The target is SLC9A3R2 from Caligidae, possibly a single domain of it: MVKIEGKPRLCKIVIWPDFDGYGFNLHAEKSRPGQYVGKVDEGSPAEAAGLREGDRIIEVNGYNISTENHKQVVSRIKSILNETSLLVVDSETERIYKESGLVISNEDAIEISAQRDEIEIEDEDRKSLESNTSSLDKVFFTS

The starting design is an 81-residue minibinder: MEIIVRFPEELSFDEEEREISRELIRRLGLEEYLEEFRRRKREEGEEPTEDDELEEIFLEYSSDYYFGKPGEARIEVPELQ

Computed backbone of the complex, before any changes:
Amino acid sequence: MVKIEGKPRLCKIVIWPDFDGYGFNLHAEKSRPGQYVGKVDEGSPAEAAGLREGDRIIEVNGYNISTENHKQVVSRIKSILNETSLLVVDSETERIYKESGLVISNEDAIEISAQRDEIEIEDEDRKSLESNTSSLDKVFFTS
Amino acid sequence: MEIIVRFPEELSFDEEEREISRELIRRLGLEEYLEEFRRRKREEGEEPTEDDELEEIFLEYSSDYYFGKPGEARIEVPELQ
């Protein structure tokens, strides 16, 4: 019987040309195990990818980090230029998973990418790159 | 005591930061750690610079890292008794 209200989240964060970095803090406390998300900057790639303050990081780029220290996790997050993928879980969901004997994995996760809330048609963007419907370049008609 | 280390595109530590790092190495007994770090890097075919070693120390003793430009590491240094 699955009675879990929350699920892990797979946050796929990409660098935006007009924002400096991912826009979040990685925090570790000596009093508890794990690597956690600290502050998440408003308007950042991290926020758009669904990262929230207090999230525990389970995997970075597909690698489980449970045996890694703070430095190693920082290095993993930086290891792929311009993007990182974080499997995270909030504290309530983690507690429920542990009490239920469930393993937190990306198979249960809700995937979130740094995109708009609605599915925007990327094909339309590609069309304007290659398509003859880029007639906005003929704007001098103006018309 | 907290110190904040910034990692700009061109990693270059000034004399004050180097002196703090030497004190951290002595107080925390990190000479063996650095020797192991050098050994691992050489086994990977790399020769670490002094700045690589300082970055390694600062990140190893950081408990909070901001992923921005520049990135920022916050380091807590135990106070003297």

The site comprises a target strand from Gly23 to His27, a helix bearing His70, Lys71, Val74, Ser75, Ile77 and Lys78, and nearby loops. The binder's second strand pairs with the target strand, while its third helix rests against target Lys71. All structures and changes in binding described here are predictions, not measurements. Each design is compared with its parent, the best design up to that point.

The predicted outcome of L59V, in the binder's third helix, is a loss of binding. Leu59 packs against target Lys71, but the valine design has no reliable pose, so its contacts are uncertain. A shorter, β-branched side chain may reach less well and suit the helix poorly. Leucine is retained.

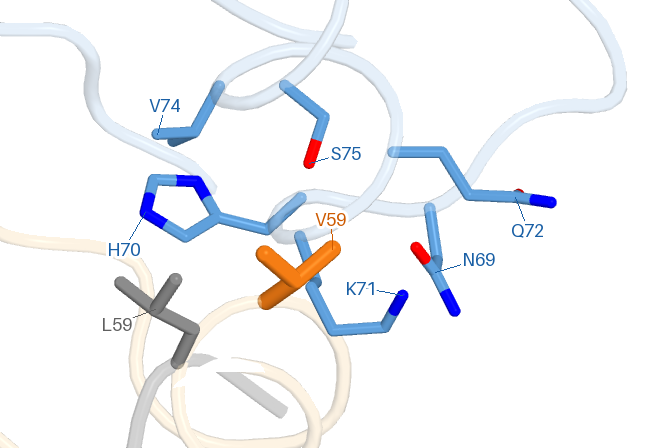
L59V laid onto the parent's pose near target Asn69, His70 and Lys71, with the old side chain gray, the new one orange and target residues blue. Dashes in these pictures mark polar contacts in a single prediction; the description keeps to bonds found in a majority of the models.

I would call K69R, in the loop after the binder's second strand, neutral for predicted binding. Lysine lies against target Asp20. Arginine keeps this contact and the positive charge, and also touches target Ile15 and hydrogen-bonds to Asn82, without evident benefit. The parent is unchanged.

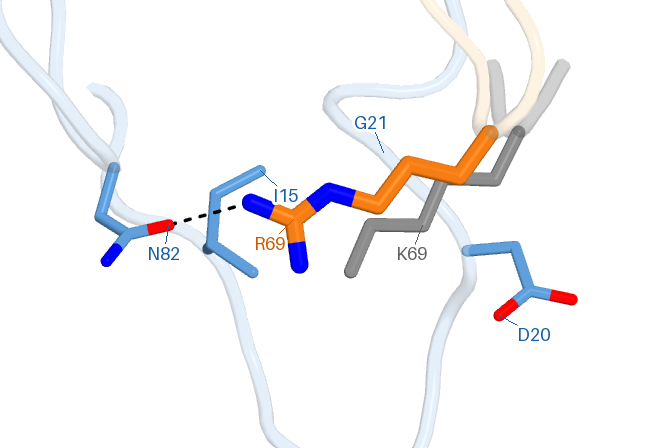
K69R with target Ile15, Asp20 and Asn82.

E17M, in the binder's first helix, strongly favors binding in the prediction. Glu17 has no steady target contact, whereas methionine packs against target Lys71. The pose shifts, bringing binder Phe13 onto target Lys71, Val74 and Ser75, while binder Glu56 loses its salt bridge to Lys71. A flexible, nonpolar side chain probably helps the first helix settle against the target helix. This design becomes the parent.

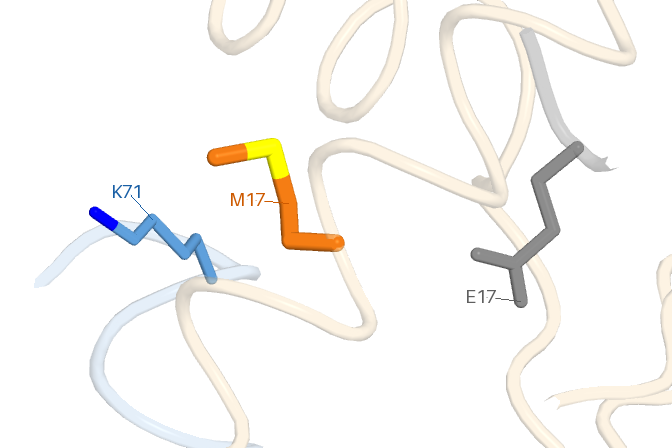
E17M with target Lys71, the old binder laid onto the new pose.

Y65F, in the second strand, renders the binder neither more nor less potent in the model. Phenylalanine preserves the backbone hydrogen bond to target Leu26 and the packing on Val74, but lacks the hydroxyl that bonds to Lys78. That bond seems dispensable, as do the contacts lost elsewhere with target His27, Lys30 and His70. Tyrosine stays.

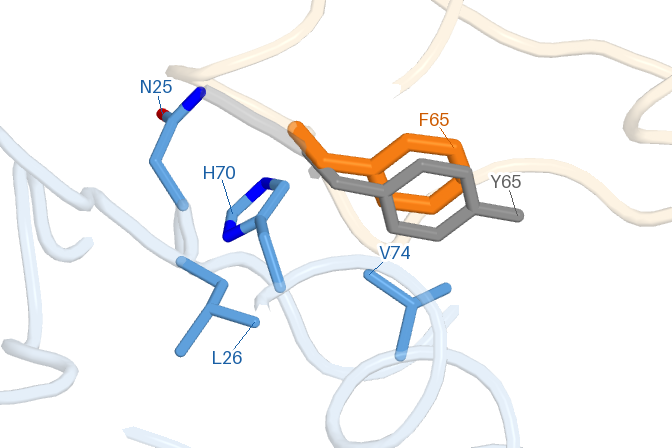
Y65F with target Leu26 and Val74, the old binder laid onto the new pose.

The computed outcome of F67D, at the end of the same strand, is a large loss of binding. Phe67 sits among target Tyr22, Phe24, Leu26, Val74, Ile77 and Lys78, and its backbone hydrogen-bonds to Tyr22, Gly23 and Phe24. Aspartate exchanges all this for a salt bridge to Lys78, and its binder neighbors Tyr65 and Tyr66 also lose contacts. A small, charged group is probably a poor occupant of this hydrophobic pocket, and the design is discarded.

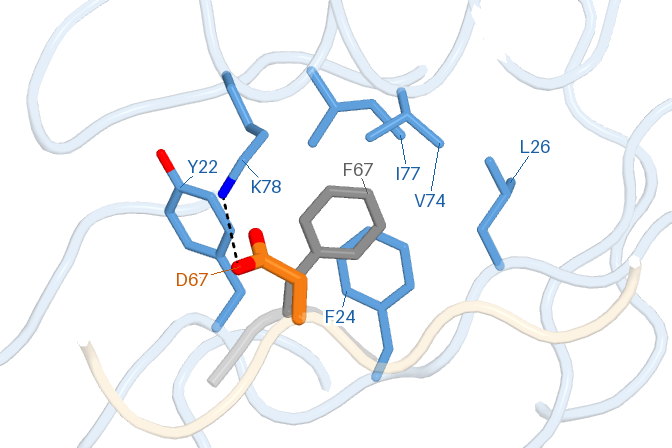
F67D with target Tyr22, Phe24, Leu26, Val74, Ile77 and Lys78.

I would class F13V, in the first helix, as neutral for modelled binding. Phenylalanine covers target Lys71, Val74, Ser75 and Lys78. Valine reaches only Ser75 and Lys78, but binder Met17 now touches Val74, which may compensate. The ring appears unnecessary, although the parent keeps it.

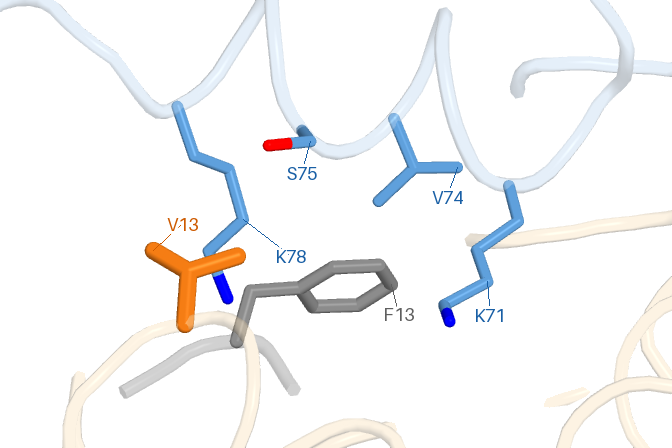
F13V with target Lys71, Val74, Ser75 and Lys78.

Y65E, in the binder's second strand, is predicted to disfavor binding strongly. Glutamate keeps the backbone bond to target Leu26 and forms a salt bridge with Lys78, but no longer packs on Val74, which binder Phe58 now touches. Since phenylalanine is tolerated here, the ring's nonpolar surface seems to be what counts, and an ion pair cannot replace it. Tyr65 remains.

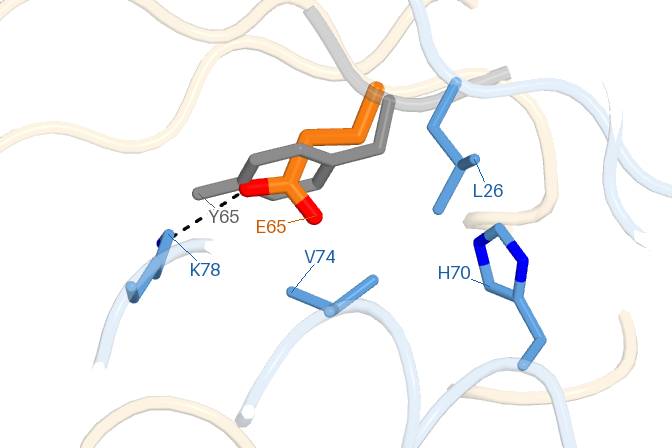
Y65E with target Leu26, Val74 and Lys78.

M17N, in the first helix, renders the binder much less potent by prediction. Asparagine loses methionine's hold on target Lys71, the pose shifts, and binder Phe13 leaves target Lys71, Val74 and Ser75. Asparagine thus behaves like the original glutamate, suggesting that removing the charge is insufficient and that nonpolar bulk is needed. Methionine is kept.

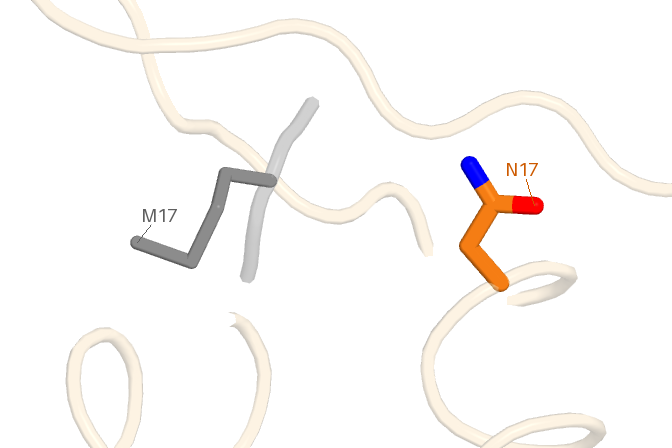
M17N, with the old binder laid onto the new pose and no target residue close enough to draw.

The outcome of D64Q, at the start of the second strand, is no real change in predicted binding. In this parent Asp64 only grazes target Asn25, Leu26, His27 and His70. The longer glutamine packs on His27, while binder Ser63 loses its hydrogen bond to that residue. The charge here seems to matter little, and the parent stands.

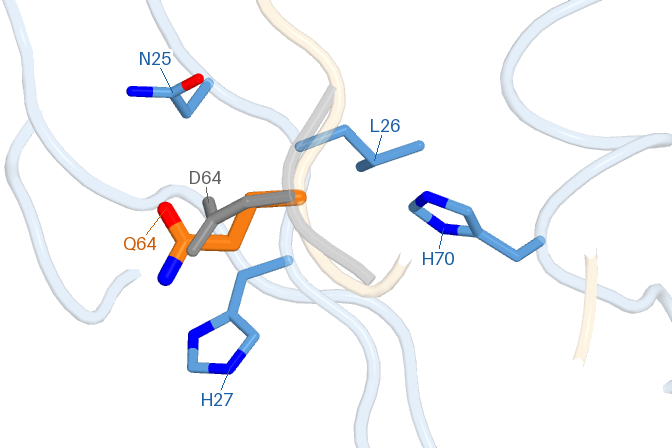
D64Q with target Asn25, Leu26, His27 and His70.

I would count E16K, in the first helix, as a setback for predicted binding. Glu16 forms a salt bridge with target Lys78, whereas lysine finds no steady partner; the bond from binder Ser63 to target His27 also disappears. The reversal probably turns attraction to Lys78 into repulsion, and it is not adopted.

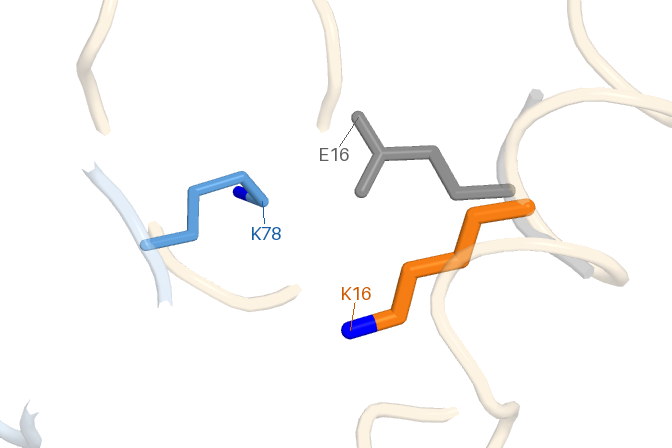
E16K with target Lys78.

E55M, in the third helix, has a neutral influence on computed binding. Glu55 hydrogen-bonds to target Asn69 and both packs and forms a salt bridge with Lys71. Methionine keeps only the packing, and binder Met17 and Leu59 lose touch with Lys71. These polar bonds may be worth little, perhaps because water competes for them. Glutamate stays.

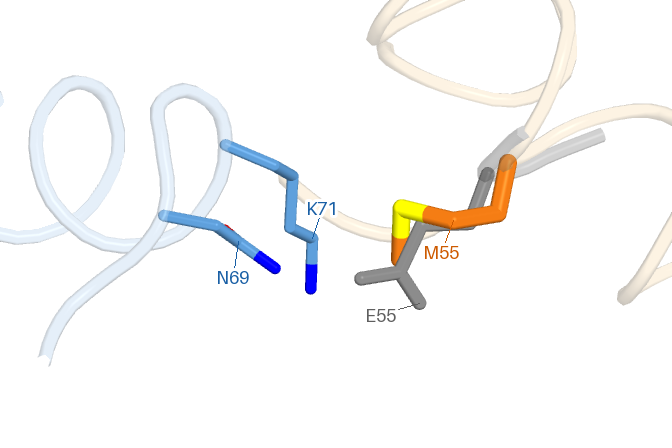
E55M with target Asn69 and Lys71.

L59Q, in the same helix, leaves the binder about as potent in the model. Leucine here packs against target Asn69, His70 and Lys71. Glutamine still packs on Asn69 and hydrogen-bonds to it and to the His70 backbone, which may offset the lost packing. Unlike valine, both residues have reach and suit a helix, so shape may matter more than polarity. The parent keeps leucine.

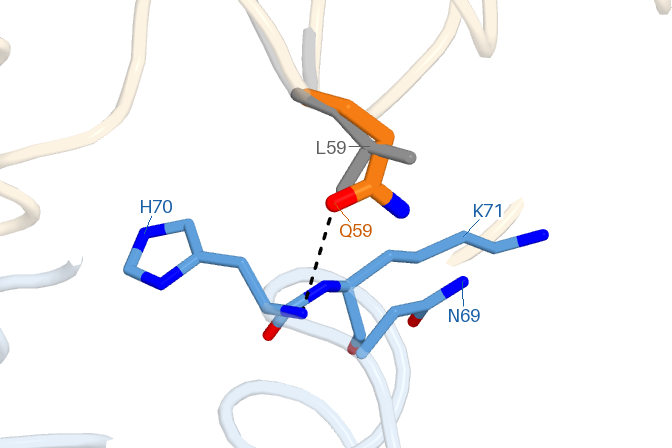
L59Q with target Asn69, His70 and Lys71.

The predicted result of F58H, also in the third helix, is a large loss of binding. Phenylalanine packs on target His70 and Lys71, while histidine merely brushes His70. Binder Phe13, Glu55 and Leu59 lose contacts too, suggesting that the larger, more hydrophobic ring helps seat both binder helices. Phe58 is retained.

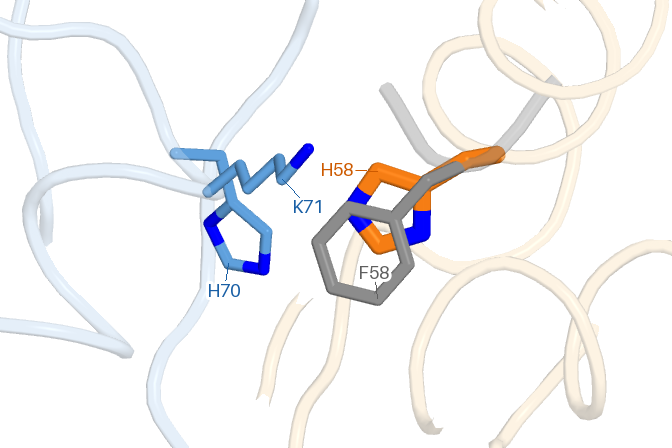
F58H with target His70 and Lys71.

I would call the loop substitution K69R, now made in the Met17 parent, neutral again for predicted binding. Arginine keeps lysine's packing on target Asp20 and adds a salt bridge to it. Either basic residue appears adequate beside this acidic loop, and lysine remains.

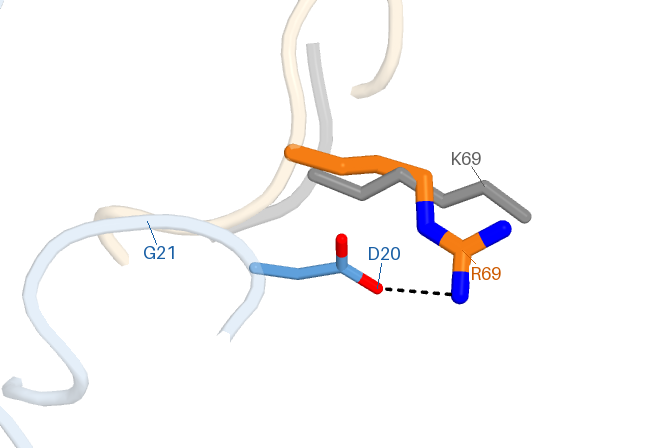
K69R with target Asp20 and Gly21.

D14S, in the first helix, strongly disfavors binding in the model. Asp14 forms a salt bridge with target Lys71; serine makes no steady contact, and binder Phe58 loses its packing on target His70. This ion pair may help anchor the first helix, and it appears more valuable than the one Glu55 makes with the same lysine. Aspartate is kept.

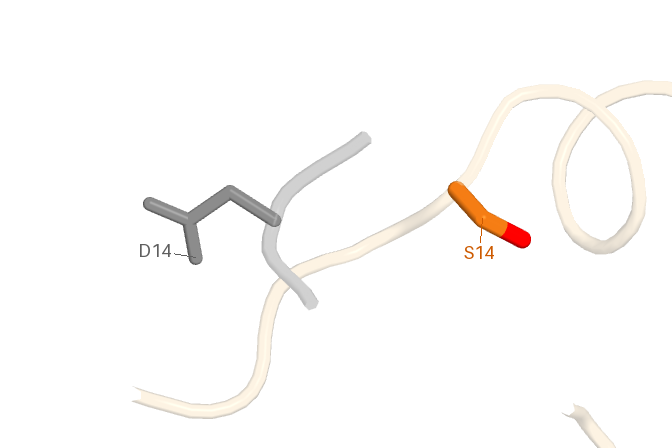
D14S, with the old binder laid onto the new pose and no target residue close enough to draw.

S62A, in the loop before the second strand, renders the binder more potent by prediction. Serine and alanine make the same backbone hydrogen bond to target His70, and binder Ser63 loses its bond to target His27, so the contacts do not explain the gain. This design becomes the parent.

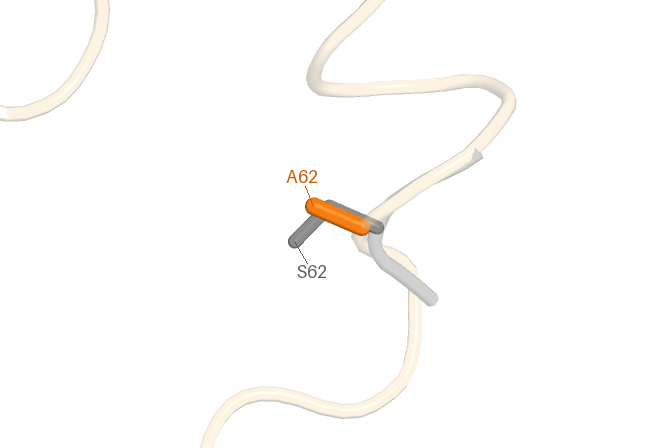
S62A, with no target residue close enough to draw.

The modelled outcome of A62Q, at the same loop position, is a large loss of binding. The backbone bond to target His70 persists, while binder Asp64 moves its hydrogen bond from target Asn25 to His27. The contacts offer little explanation, but the order of alanine, serine and glutamine suggests that a small, nonpolar side chain fits best. Alanine stays.

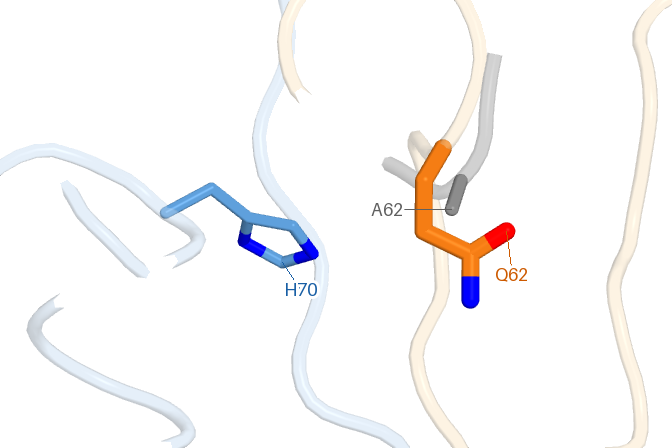
A62Q with target His70.

I would judge D64N, in the second strand, neutral for predicted binding. Aspartate and asparagine are similar in shape, and both pack against and hydrogen-bond to target Asn25. As with glutamine, losing the charge has no evident cost, and the parent is unchanged.

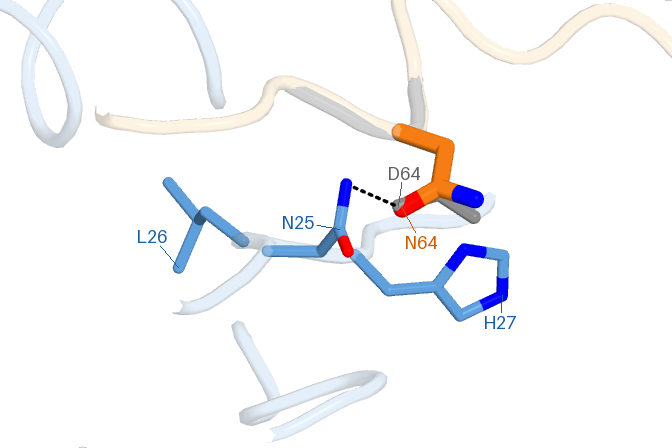
D64N with target Asn25, Leu26 and His27.

The best design carries E17M/S62A, has a confidently modelled interface and is predicted to bind far better than the starting design: MEIIVRFPEELSFDEEMREISRELIRRLGLEEYLEEFRRRKREEGEEPTEDDELEEIFLEYASDYYFGKPGEARIEVPELQ

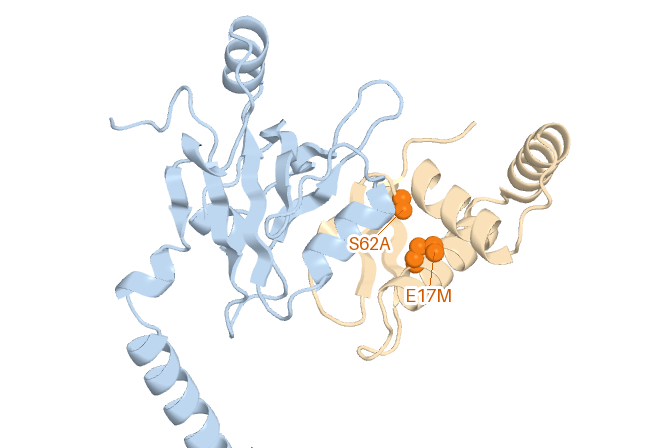
The final complex, with the target pale blue, the binder pale orange and the E17M/S62A side chains as orange spheres.

The predictions favor a binder whose strand pairs with the target's, placing phenylalanine at position 67 in the pocket around target Phe24, Leu26 and Ile77, and an aromatic ring at 65 against Val74. Along the target helix, they favor Phe58 on His70 and Lys71, and the acidic Asp14 and Glu16 opposite Lys71 and Lys78. Methionine is preferred at binder position 17, perhaps for its effect on the pose, since it has no steady target contact in the final model. Alanine is preferred at 62.

Binder positions 13, 55, 64 and 69 tolerate the alternatives tried, and 59 accepts glutamine but not valine. The predictions argue against trading the rings at 65 and 67 for acids, even when a salt bridge to target Lys78 results. They also disfavor polar residues at 17, histidine at 58, glutamine at 62, removing the charge at 14 and reversing it at 16.